# Reading a binder's contacts on a TonB C-terminal domain

One tryptophan, the only one in the target, sits in a loop and offers a broad aromatic face to any binder. It belongs to the TonB C-terminal domain-containing protein from *Spirosoma pollinicola*. The binder is an antibody Fv. Everything below, structures and outcomes alike, is computed rather than measured: binding is a model's judgement of the interface, and nobody knows whether any design really binds.

Target sequence: MNPFGTYLRQNMKYPQAARQAQKEGKVFVNFIVNERGGIEEARVLKSLDSELDAEAVRLVQRMPAWTPGKVNGSVVACRYNLPIPFDL

Starting binder, heavy and light variable domains: VH: QVQLVQSGAEVKKPGASVKLSCKASGFTLADYTISWVRQAPGQGLEWMGEIILPFGTTNYAQKFQGRVTITADTSTSTAYMELSSLRSEDTAVYYCARFNQLVVRRSSSSESLDFGSWGQGTLVTVSS VL: DIQMTQSPSSLSASVGDKVTITCHASQGIDNELAWYQQKPGKAPKPLIYAASRLESGVPSRFSGGGSGADYTLTISSLQPEDFATYYCQQLIYEDKTFGQGTKVEIK

Folding the sequences together gives this model.
């Protein structure tokens, strides 16, 4: 099971104006998963639409504690650049 | 210590599919991102796609969207790439590579930033 | 997709020369750029990550620089073992594209 995909499906609130305008695509969000699995410094790197951007950041910021990154089995804080897909 | 060992060379006819494997050792596959990169004879490197295992997500280059599927089996520490509807221009050496996300903070005095480790490459020849 | 353009496509130089290879991204990539060395019949070898940080075991004659959309790889004093093709790669976006390569030949 892909828990990130499940999280997105269960928690995405597709902005209504964007849905009516049939805006689709990906918002790229840069963020840190810290050593405790918390999310830090979430920001948009590649904008799609102001409302979709805001929803993408909200989704990332509200993630429950996530699996920390690891180097050779030791937890480390890692920066990720992930697309958040908005598909109708 | 870190190793990526790829499956052997393949010869395929146009229209077929190929599924290549990449066995990881010396690290926990589930913690990393695995990319697939190809190189046609005499040509440059071409990124095909990745699986970001900590998030269970895949990204594919637009050129390969719809023809490439990247998967992994963490219980056998093996990543896979399947390319369908093969054409002669798909003749290339296919590499798997480990790419880490950027480590931003250290918990000790000496931190080694992980760099890409590459498999040895797998030649896929597509000929009629 | 991000286009990565290297210059020059090839060059010839003498041992001891300073060599500079450039990489231009079609949009800013925020220093998320790597450089690789590839010799014939071998997998690429990482040299530089994060635009300017040297990979472990890479000789100090290699250096990376630049920012935004424009980056460089410099070899301060070319050695015979530096005969290879060099690639840049952006790592910021999902398509993680490579430059087309620069072949460095020793005279």
């Amino acid at each position: 099971m892909n828990p990130f995909g499940t999280y997105l499906r269960q928690n995405m609130k597709y902005p209504q104006a964007a849905r009516q305008a049939q805006k689709e695509g990906k918002v790229f969000v840069n963020f840190i998963v810290n050593e405790r699995g918390g999310i830090e410094e979430a920001r948009v790197l590649k904008s799609l639409d102001s409302e979709l951007d805001a929803e993408a950041v909200r989704l990332v910021q509200r993630m429950p504690a996530w699996t920390p990154g690891k180097v050779n089995g030791s937890v480390v804080a890692c920066r990720y650049n992930l697309p958040i897909p908005f598909d109708l | 210590q870190v190793q990526l060992v790829q499956s052997g060379a393949e010869v395929k006819k146009p229209g077929a599919s190929v599924k290549l494997s990449c066995k990881a050792s010396g690290f926990t596959l589930a913690d990393y991102t695995i990319s697939w990169v190809r190189q046609a004879p005499g040509q440059g490197l071409e990124w095909m796609g990745e699986i970001i295992l900590p998030f269970g997500t895949t990204n594919y280059a637009q050129k390969f969207q719809g023809r490439v599927t990247i998967t992994a089996d963490t219980s056998t520490s093996t990543a896979y790439m399947e390319l369908s509807s093969l054409r002669s221009e798909d003749t290339a050496v296919y590499y798997c590579a480990r790419f880490n996300q950027l480590v931003v903070r250290r918990s000790s005095s000496s931190e080694s930033l992980d760099f890409g480790s590459w498999g040895q490459g797998t030649l896929v020849t597509v000929s009629s | 997709d991000i286009q990565m353009t290297q210059s020059p496509s090839s060059l010839s130089a003498s041992v001891g020369d300073k060599v500079t290879i450039t990489c231009h991204a079609s949009q800013g990539i925020d220093n998320e750029l790597a450089w690789y060395q590839q010799k014939p019949g071998k997998a690429p070898k990482p040299l530089i990550y994060a635009a300017s940080r040297l990979e472990s075991g890479v000789p100090s004659r290699f250096s990376g620089g630049g920012s935004g959309a424009d980056y460089t790889l410099t070899i301060s004093s070319l050695q015979p073992e530096d005969f290879a093709t060099y690639y840049c790669q952006q790592l910021i976006y999902e398509d993680k594209t490579f430059g087309q390569g620069t072949k460095v030949e020793i005279k």

Residues are numbered sequentially along each chain. H: and L: mark the binder's heavy and light chains; residues without a prefix are the target's.

The tryptophan is W66. In the starting model, H:F55 packs against it and its neighbours F4, F31, Y80 and L82. Elsewhere, H:R105 faces acidic E35 and E40, while L:D30 pairs with R43. Each mutant is compared with the running best, which changes only when a mutant is predicted to bind more strongly.

## The greasy patch around W66

Would the H:F55Y + L:Y93L + L:E94N mutant (CDR-H2 and CDR-L3) bind the target weaker than the running best, or stronger?

Prediction: Far weaker, most likely, so the starting design remains the running best. H:F55 filled the W66 patch, L:Y93 packed on F28 and K46, and L:E94 formed a salt bridge with K26. The mutant has no reliable modelled pose, so its new contacts can't be read, nor the blame divided among the edits.

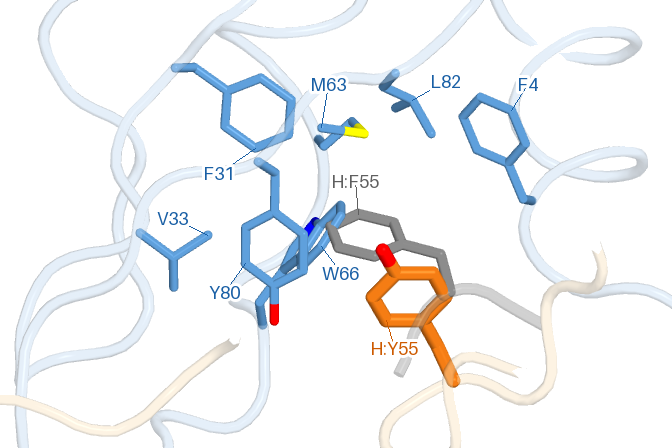
H:F55Y in close-up, old side chain gray, new one orange, and target residues F4, F31, V33, M63, W66, Y80 and L82 blue. Each close-up shows one of several predicted models, with close polar atoms joined by dashes; the text goes by what most predictions agree on, which may be fewer bonds.

Does H:F55R, alone, make this binder a weaker binder of the target?

Prediction: Yes, far weaker; the running best stays. Phenylalanine packed among F4, F31, W66, Y80 and L82. Again the model settles on no trustworthy placement. A likely reason is that arginine's positive charge suits such nonpolar surroundings poorly.

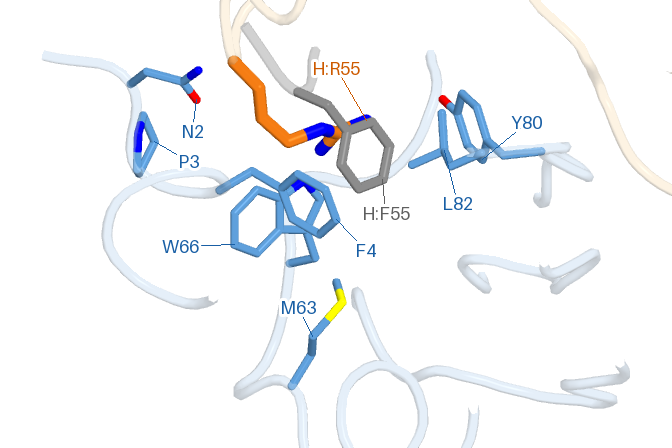
H:F55R laid onto the earlier design's pose, with target residues N2, P3, F4, M63, W66, Y80 and L82.

Would you be so kind as to tell me whether the H:F55H mutant binds the target more tightly or more loosely than the running best does?

Prediction: Far more loosely, unfortunately, and the running best is unchanged. The same packing is at stake, and the pose is again too uncertain to show what replaces it. Histidine keeps an aromatic ring, but a more polar one, which probably fits this patch less well.

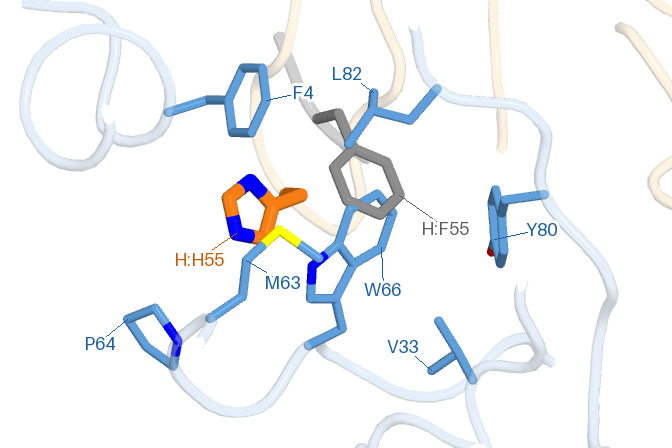
H:F55H in close-up, with target residues F4, V33, M63, P64, W66, Y80 and L82.

## The K70 loop and the acidic edge

If it isn't too much trouble, could you let me know whether H:D31S, in CDR-H1, is likely to hurt the interaction with the target?

Prediction: No, it should actually help, and the mutant becomes the running best. H:D31 packed on K70; H:S31 instead makes a backbone H-bond to Y80. The pose shifts: H:F55 reaches M63 and H:P54 packs on Y80, while H:V103 leaves V76. Charge alone would have favored aspartate near lysine, so the contacts don't settle why serine does better.

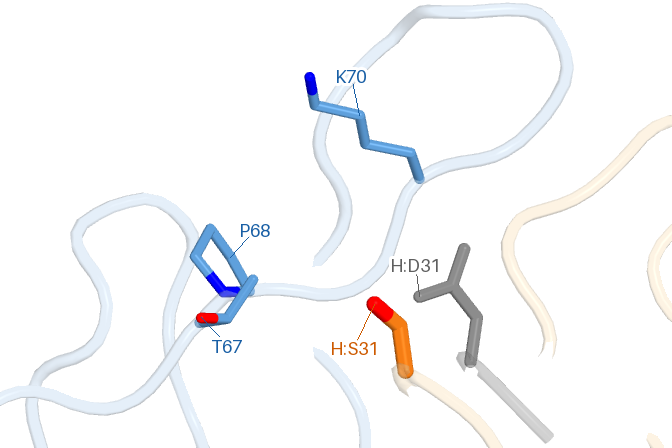
H:D31S in close-up, with target residues T67, P68 and K70.

Would the H:R105Y mutant (CDR-H3) bind the target weaker than the running best, or stronger?

Prediction: Far weaker, most likely; the running best stays. H:R105 formed salt bridges with E35 and E40, whereas H:Y105 finds no lasting partner on the target. The salt bridge between L:E32 and R79 disappears too. Tyrosine carries no positive charge to answer the glutamates, which probably matters here.

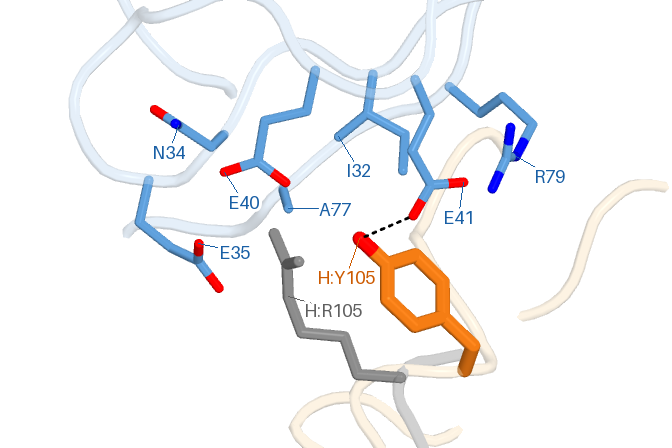
H:R105Y in close-up, with target residues I32, N34, E35, E40, E41, A77 and R79.

## The R79 strand, the N-terminus and V71

Does H:N100S + H:Q101Y + L:I92L, spread over both CDR3 loops, make this binder a weaker binder of the target?

Prediction: No, a stronger one, and all these edits are carried forward. The direct contacts hardly change. H:N100 had no steady partner, and H:S100 only grazes V71 and C78. Position H:101 keeps its backbone-to-backbone H-bond with R79, and L:92 still packs on L45 and makes a backbone H-bond to N81. The contacts neither explain the gain nor show which edit earns it.

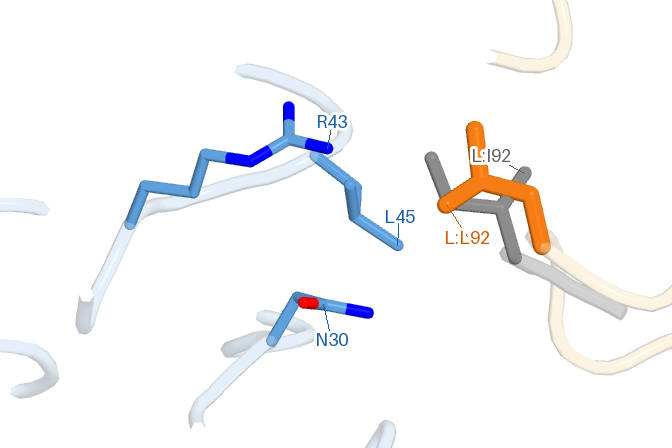
L:I92L in close-up, with target residues N30, R43 and L45.

Would you be so kind as to tell me whether the H:F55T mutant binds the target more tightly or more loosely than the running best does?

Prediction: Far more loosely, unfortunately; the running best stays. H:F55 now packs on F4, F31, V33, M63, W66, Y80 and L82. H:T55 keeps only F4, W66 and L82, and the backbone H-bond from H:P54 to W66 is lost. Threonine is smaller and has no aromatic ring, so it probably leaves the patch underfilled.

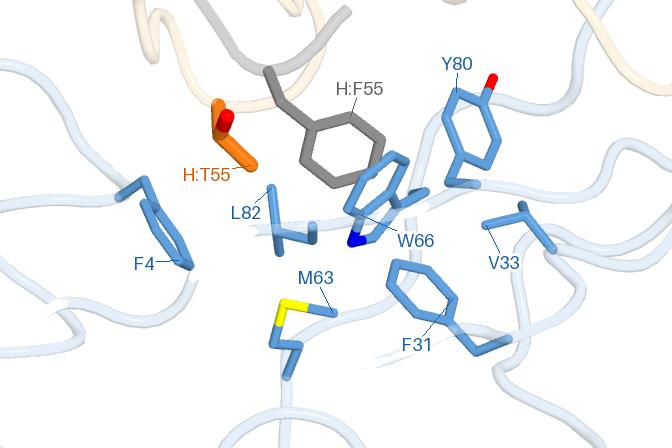
H:F55T in close-up, with target residues F4, F31, V33, M63, W66, Y80 and L82.

If it isn't too much trouble, could you let me know whether H:G56R, next door in CDR-H2, is likely to hurt the interaction with the target?

Prediction: No, the interaction probably stays about the same, and the edit is not carried forward. H:G56 had only a marginal contact with N2; H:R56 packs on it. Meanwhile H:L102 loses its packing on V71. The gain and the loss may roughly cancel.

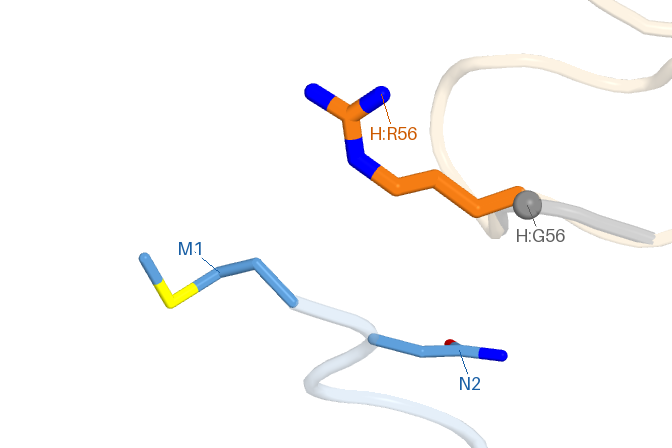
H:G56R in close-up, with target residues M1 and N2.

Would the H:L102P mutant (CDR-H3) bind the target weaker than the running best, or stronger?

Prediction: Stronger, most likely, and it becomes the running best. H:L102 packed on V71 and V76; H:P102 keeps V71 alone. On the light chain, packing on K46 passes from L:Y93 to L:E94. Nothing in these contacts accounts for the improvement.

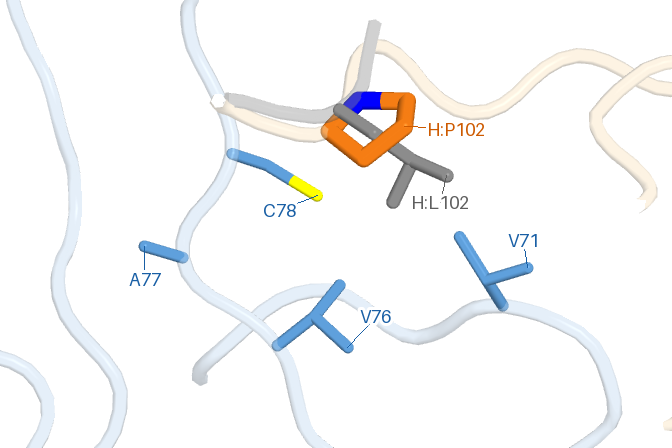
H:L102P in close-up, with target residues V71, V76, A77 and C78.

## F4, the G73 loop and the A77 strand

Does H:T57Y + L:D30G + L:Y93F (CDR-H2, CDR-L1 and CDR-L3) make this binder a weaker binder of the target?

Prediction: Yes, far weaker; the running best stays. H:Y57 keeps F4 and adds P83, but L:G30 loses the salt bridge to R43 and L:F93 loses its packing on L45. The pose also shifts, costing H:I52 its hold on L82. Glycine's lack of charge may contribute, though the edits came together and can't be separated.

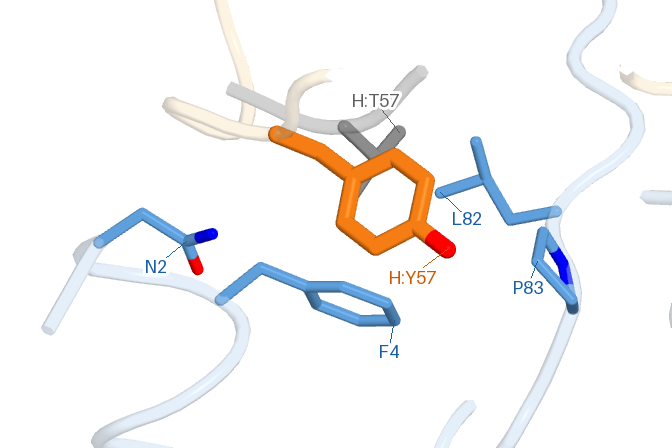
H:T57Y in close-up, with target residues N2, F4, L82 and P83.

Would you be so kind as to tell me whether the H:Y32F + H:G56D + H:T57R mutant (CDR-H1 and CDR-H2) binds the target more tightly or more loosely than the running best does?

Prediction: Far more loosely, unfortunately; nothing is carried forward. H:Y32 packed on K70 and its side chain made an H-bond to the backbone of G73. H:F32 turns up on V71 and C78 instead. H:D56 loses the backbone H-bond to N2, and H:R57 leaves F4 and lies near K26, where like charges probably repel. This trial alone can't rank the edits.

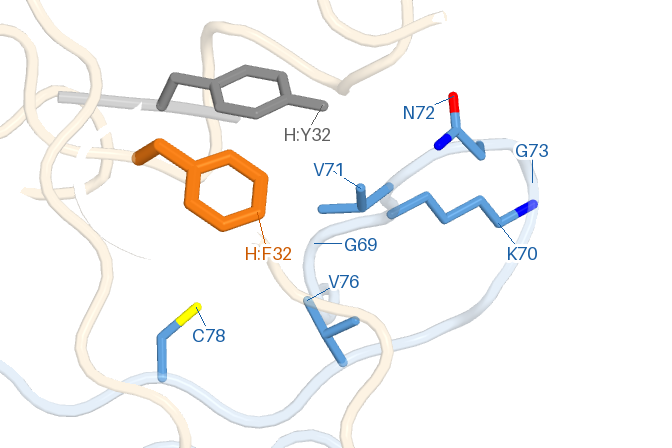
H:Y32F within the combined mutant, with target residues G69, K70, V71, N72, G73, V76 and C78.

If it isn't too much trouble, could you let me know whether H:Y32F, by itself, is likely to hurt the interaction with the target?

Prediction: Yes, it likely hurts it badly, and the running best stays. The ring moves from K70 to V71, V76 and C78, and the H-bond to G73 is gone. The pose shifts, with H:S100 losing its side-chain H-bond to the backbone of K70. Phenylalanine lacks tyrosine's hydroxyl, the likeliest root of the loss.

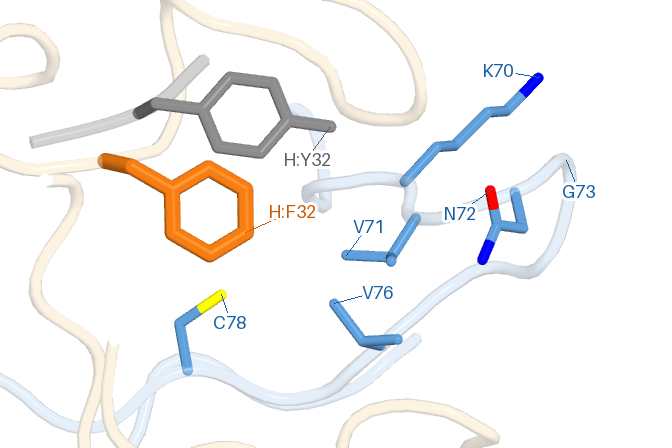
H:Y32F as a single edit, with target residues K70, V71, N72, G73, V76 and C78.

Would the H:V103F mutant (CDR-H3) bind the target weaker than the running best, or stronger?

Prediction: Far weaker, most likely; the running best stays. H:F103 keeps valine's packing on I32, A77 and C78 and the backbone-to-backbone H-bond with A77, losing only R79 directly. The damage shows nearby: H:Y32 leaves K70 and H:P54 loses its H-bond to W66. The larger ring may crowd its neighbours.

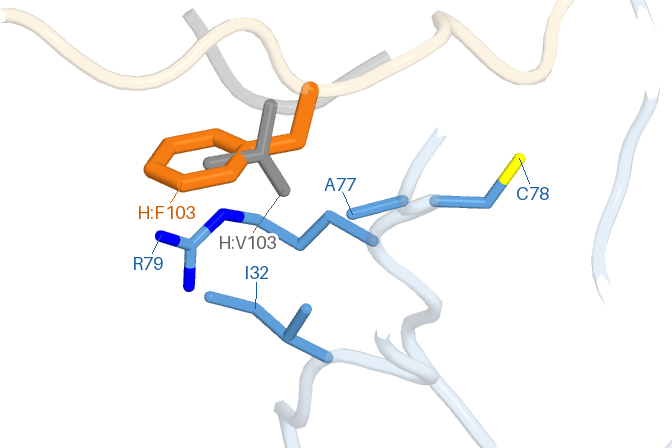
H:V103F in close-up, with target residues I32, A77, C78 and R79.

Does H:Y32I + H:G56V + L:E32N (CDR-H1, CDR-H2 and CDR-L1) make this binder a weaker binder of the target?

Prediction: Yes, far weaker; the running best stays. H:I32 loses both K70 and G73, H:V56 loses the backbone H-bond to N2, and L:N32 swaps a salt bridge with R79 for a faint touch. Isoleucine, like phenylalanine, has no hydroxyl, which may well contribute, but the other edits could matter too.

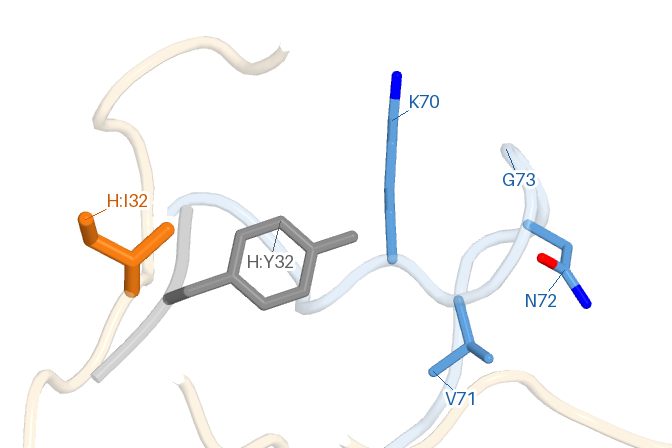
H:Y32I in close-up, with target residues K70, V71, N72 and G73.

## The light-chain side and the L82 strand

Would you be so kind as to tell me whether the L:L91Y mutant (CDR-L3) binds the target more tightly or more loosely than the running best does?

Prediction: More tightly than the reference, so it becomes the running best. Neither leucine nor tyrosine has a steady contact with the target here. Nearby, L:Y93 takes over packing on K46 from L:E94. That small exchange doesn't explain the result.

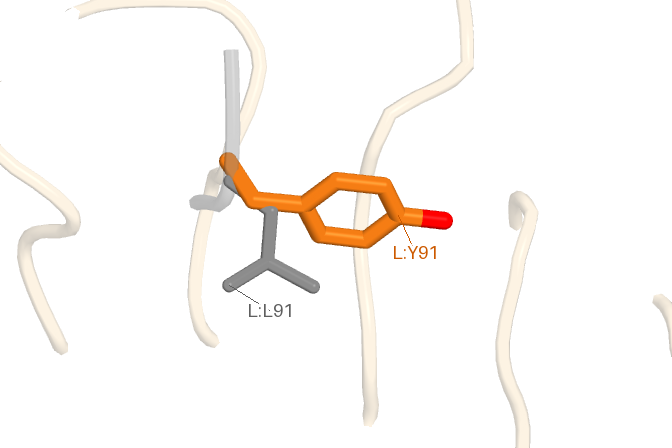
L:L91Y in close-up, with no target residue close enough to be drawn.

If it isn't too much trouble, could you let me know whether H:I52E, in CDR-H2, is likely to hurt the interaction with the target?

Prediction: Yes, it likely hurts it, plainly though not drastically, and the running best stays. H:I52 packed on Y80 and L82. H:E52 keeps Y80 and gains a side-chain H-bond to the backbone of N81, but gives up L82, and H:R106 loses its salt bridge with E40. A charged side chain is probably a poor match for greasy L82.

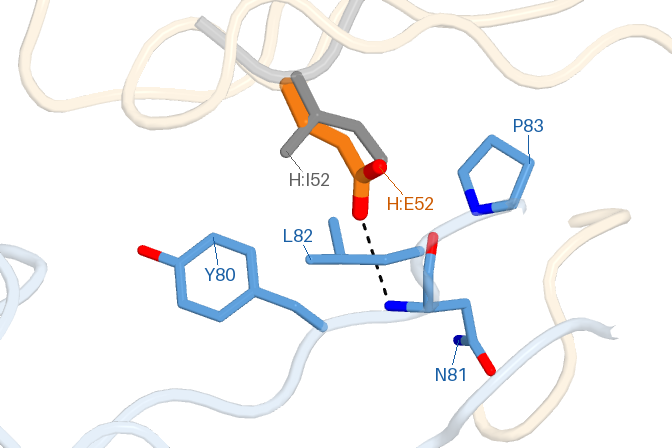
H:I52E in close-up, with target residues Y80, N81, L82 and P83.

The overall best is therefore the L:L91Y mutant, which also carries H:D31S, H:N100S, H:Q101Y, H:L102P and L:I92L. It is predicted to bind far more strongly than the starting design.

Final binder, heavy and light variable domains: VH: QVQLVQSGAEVKKPGASVKLSCKASGFTLASYTISWVRQAPGQGLEWMGEIILPFGTTNYAQKFQGRVTITADTSTSTAYMELSSLRSEDTAVYYCARFSYPVVRRSSSSESLDFGSWGQGTLVTVSS VL: DIQMTQSPSSLSASVGDKVTITCHASQGIDNELAWYQQKPGKAPKPLIYAASRLESGVPSRFSGGGSGADYTLTISSLQPEDFATYYCQQYLYEDKTFGQGTKVEIK

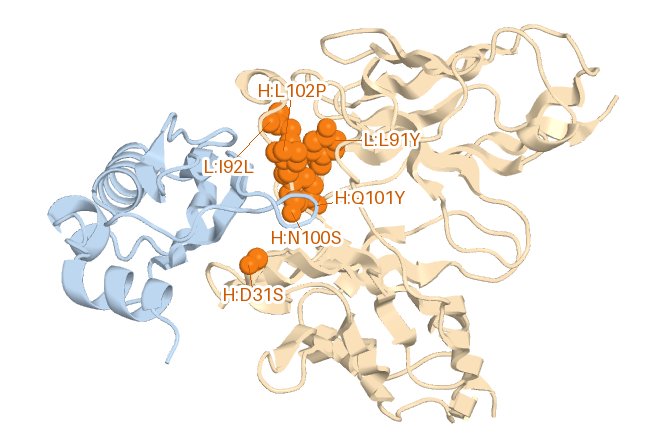
The whole final complex, target pale blue and binder pale orange, with side chains that differ from the start as orange spheres.

## What this target wants from a binder

The predictions favor a large, nonpolar aromatic side chain at H:55, set among F4, F31, W66, Y80 and L82. Arginine, histidine and threonine each fare far worse there alone, as does tyrosine in company. Beside it, H:52 favors a greasy side chain against L82 over a charged one.

At H:32 they favor tyrosine, whose ring packs on K70 and whose hydroxyl can serve the G73 backbone; phenylalanine alone is costly. H:103 favors compact valine over phenylalanine against I32 and A77. The acidic edge at E35, E40 and E41 favors positive charge: losing H:R105 is costly, and in the final model H:R106 pairs with E40 and E41.

Other preferences have less explanation. Serine at H:31, proline at H:102 and tyrosine at L:91 each help alone, while the edits at H:100, H:101 and L:92 help as a group. Arginine at H:56 is tolerated. The losses involving H:57, L:30, L:32, L:93 and L:94 came in combinations, so keeping the original residues there is cautious rather than proven. Above all, the predictions warn against polar or undersized replacements in the W66 patch, extra bulk at H:103, and discarding charge opposite the glutamates.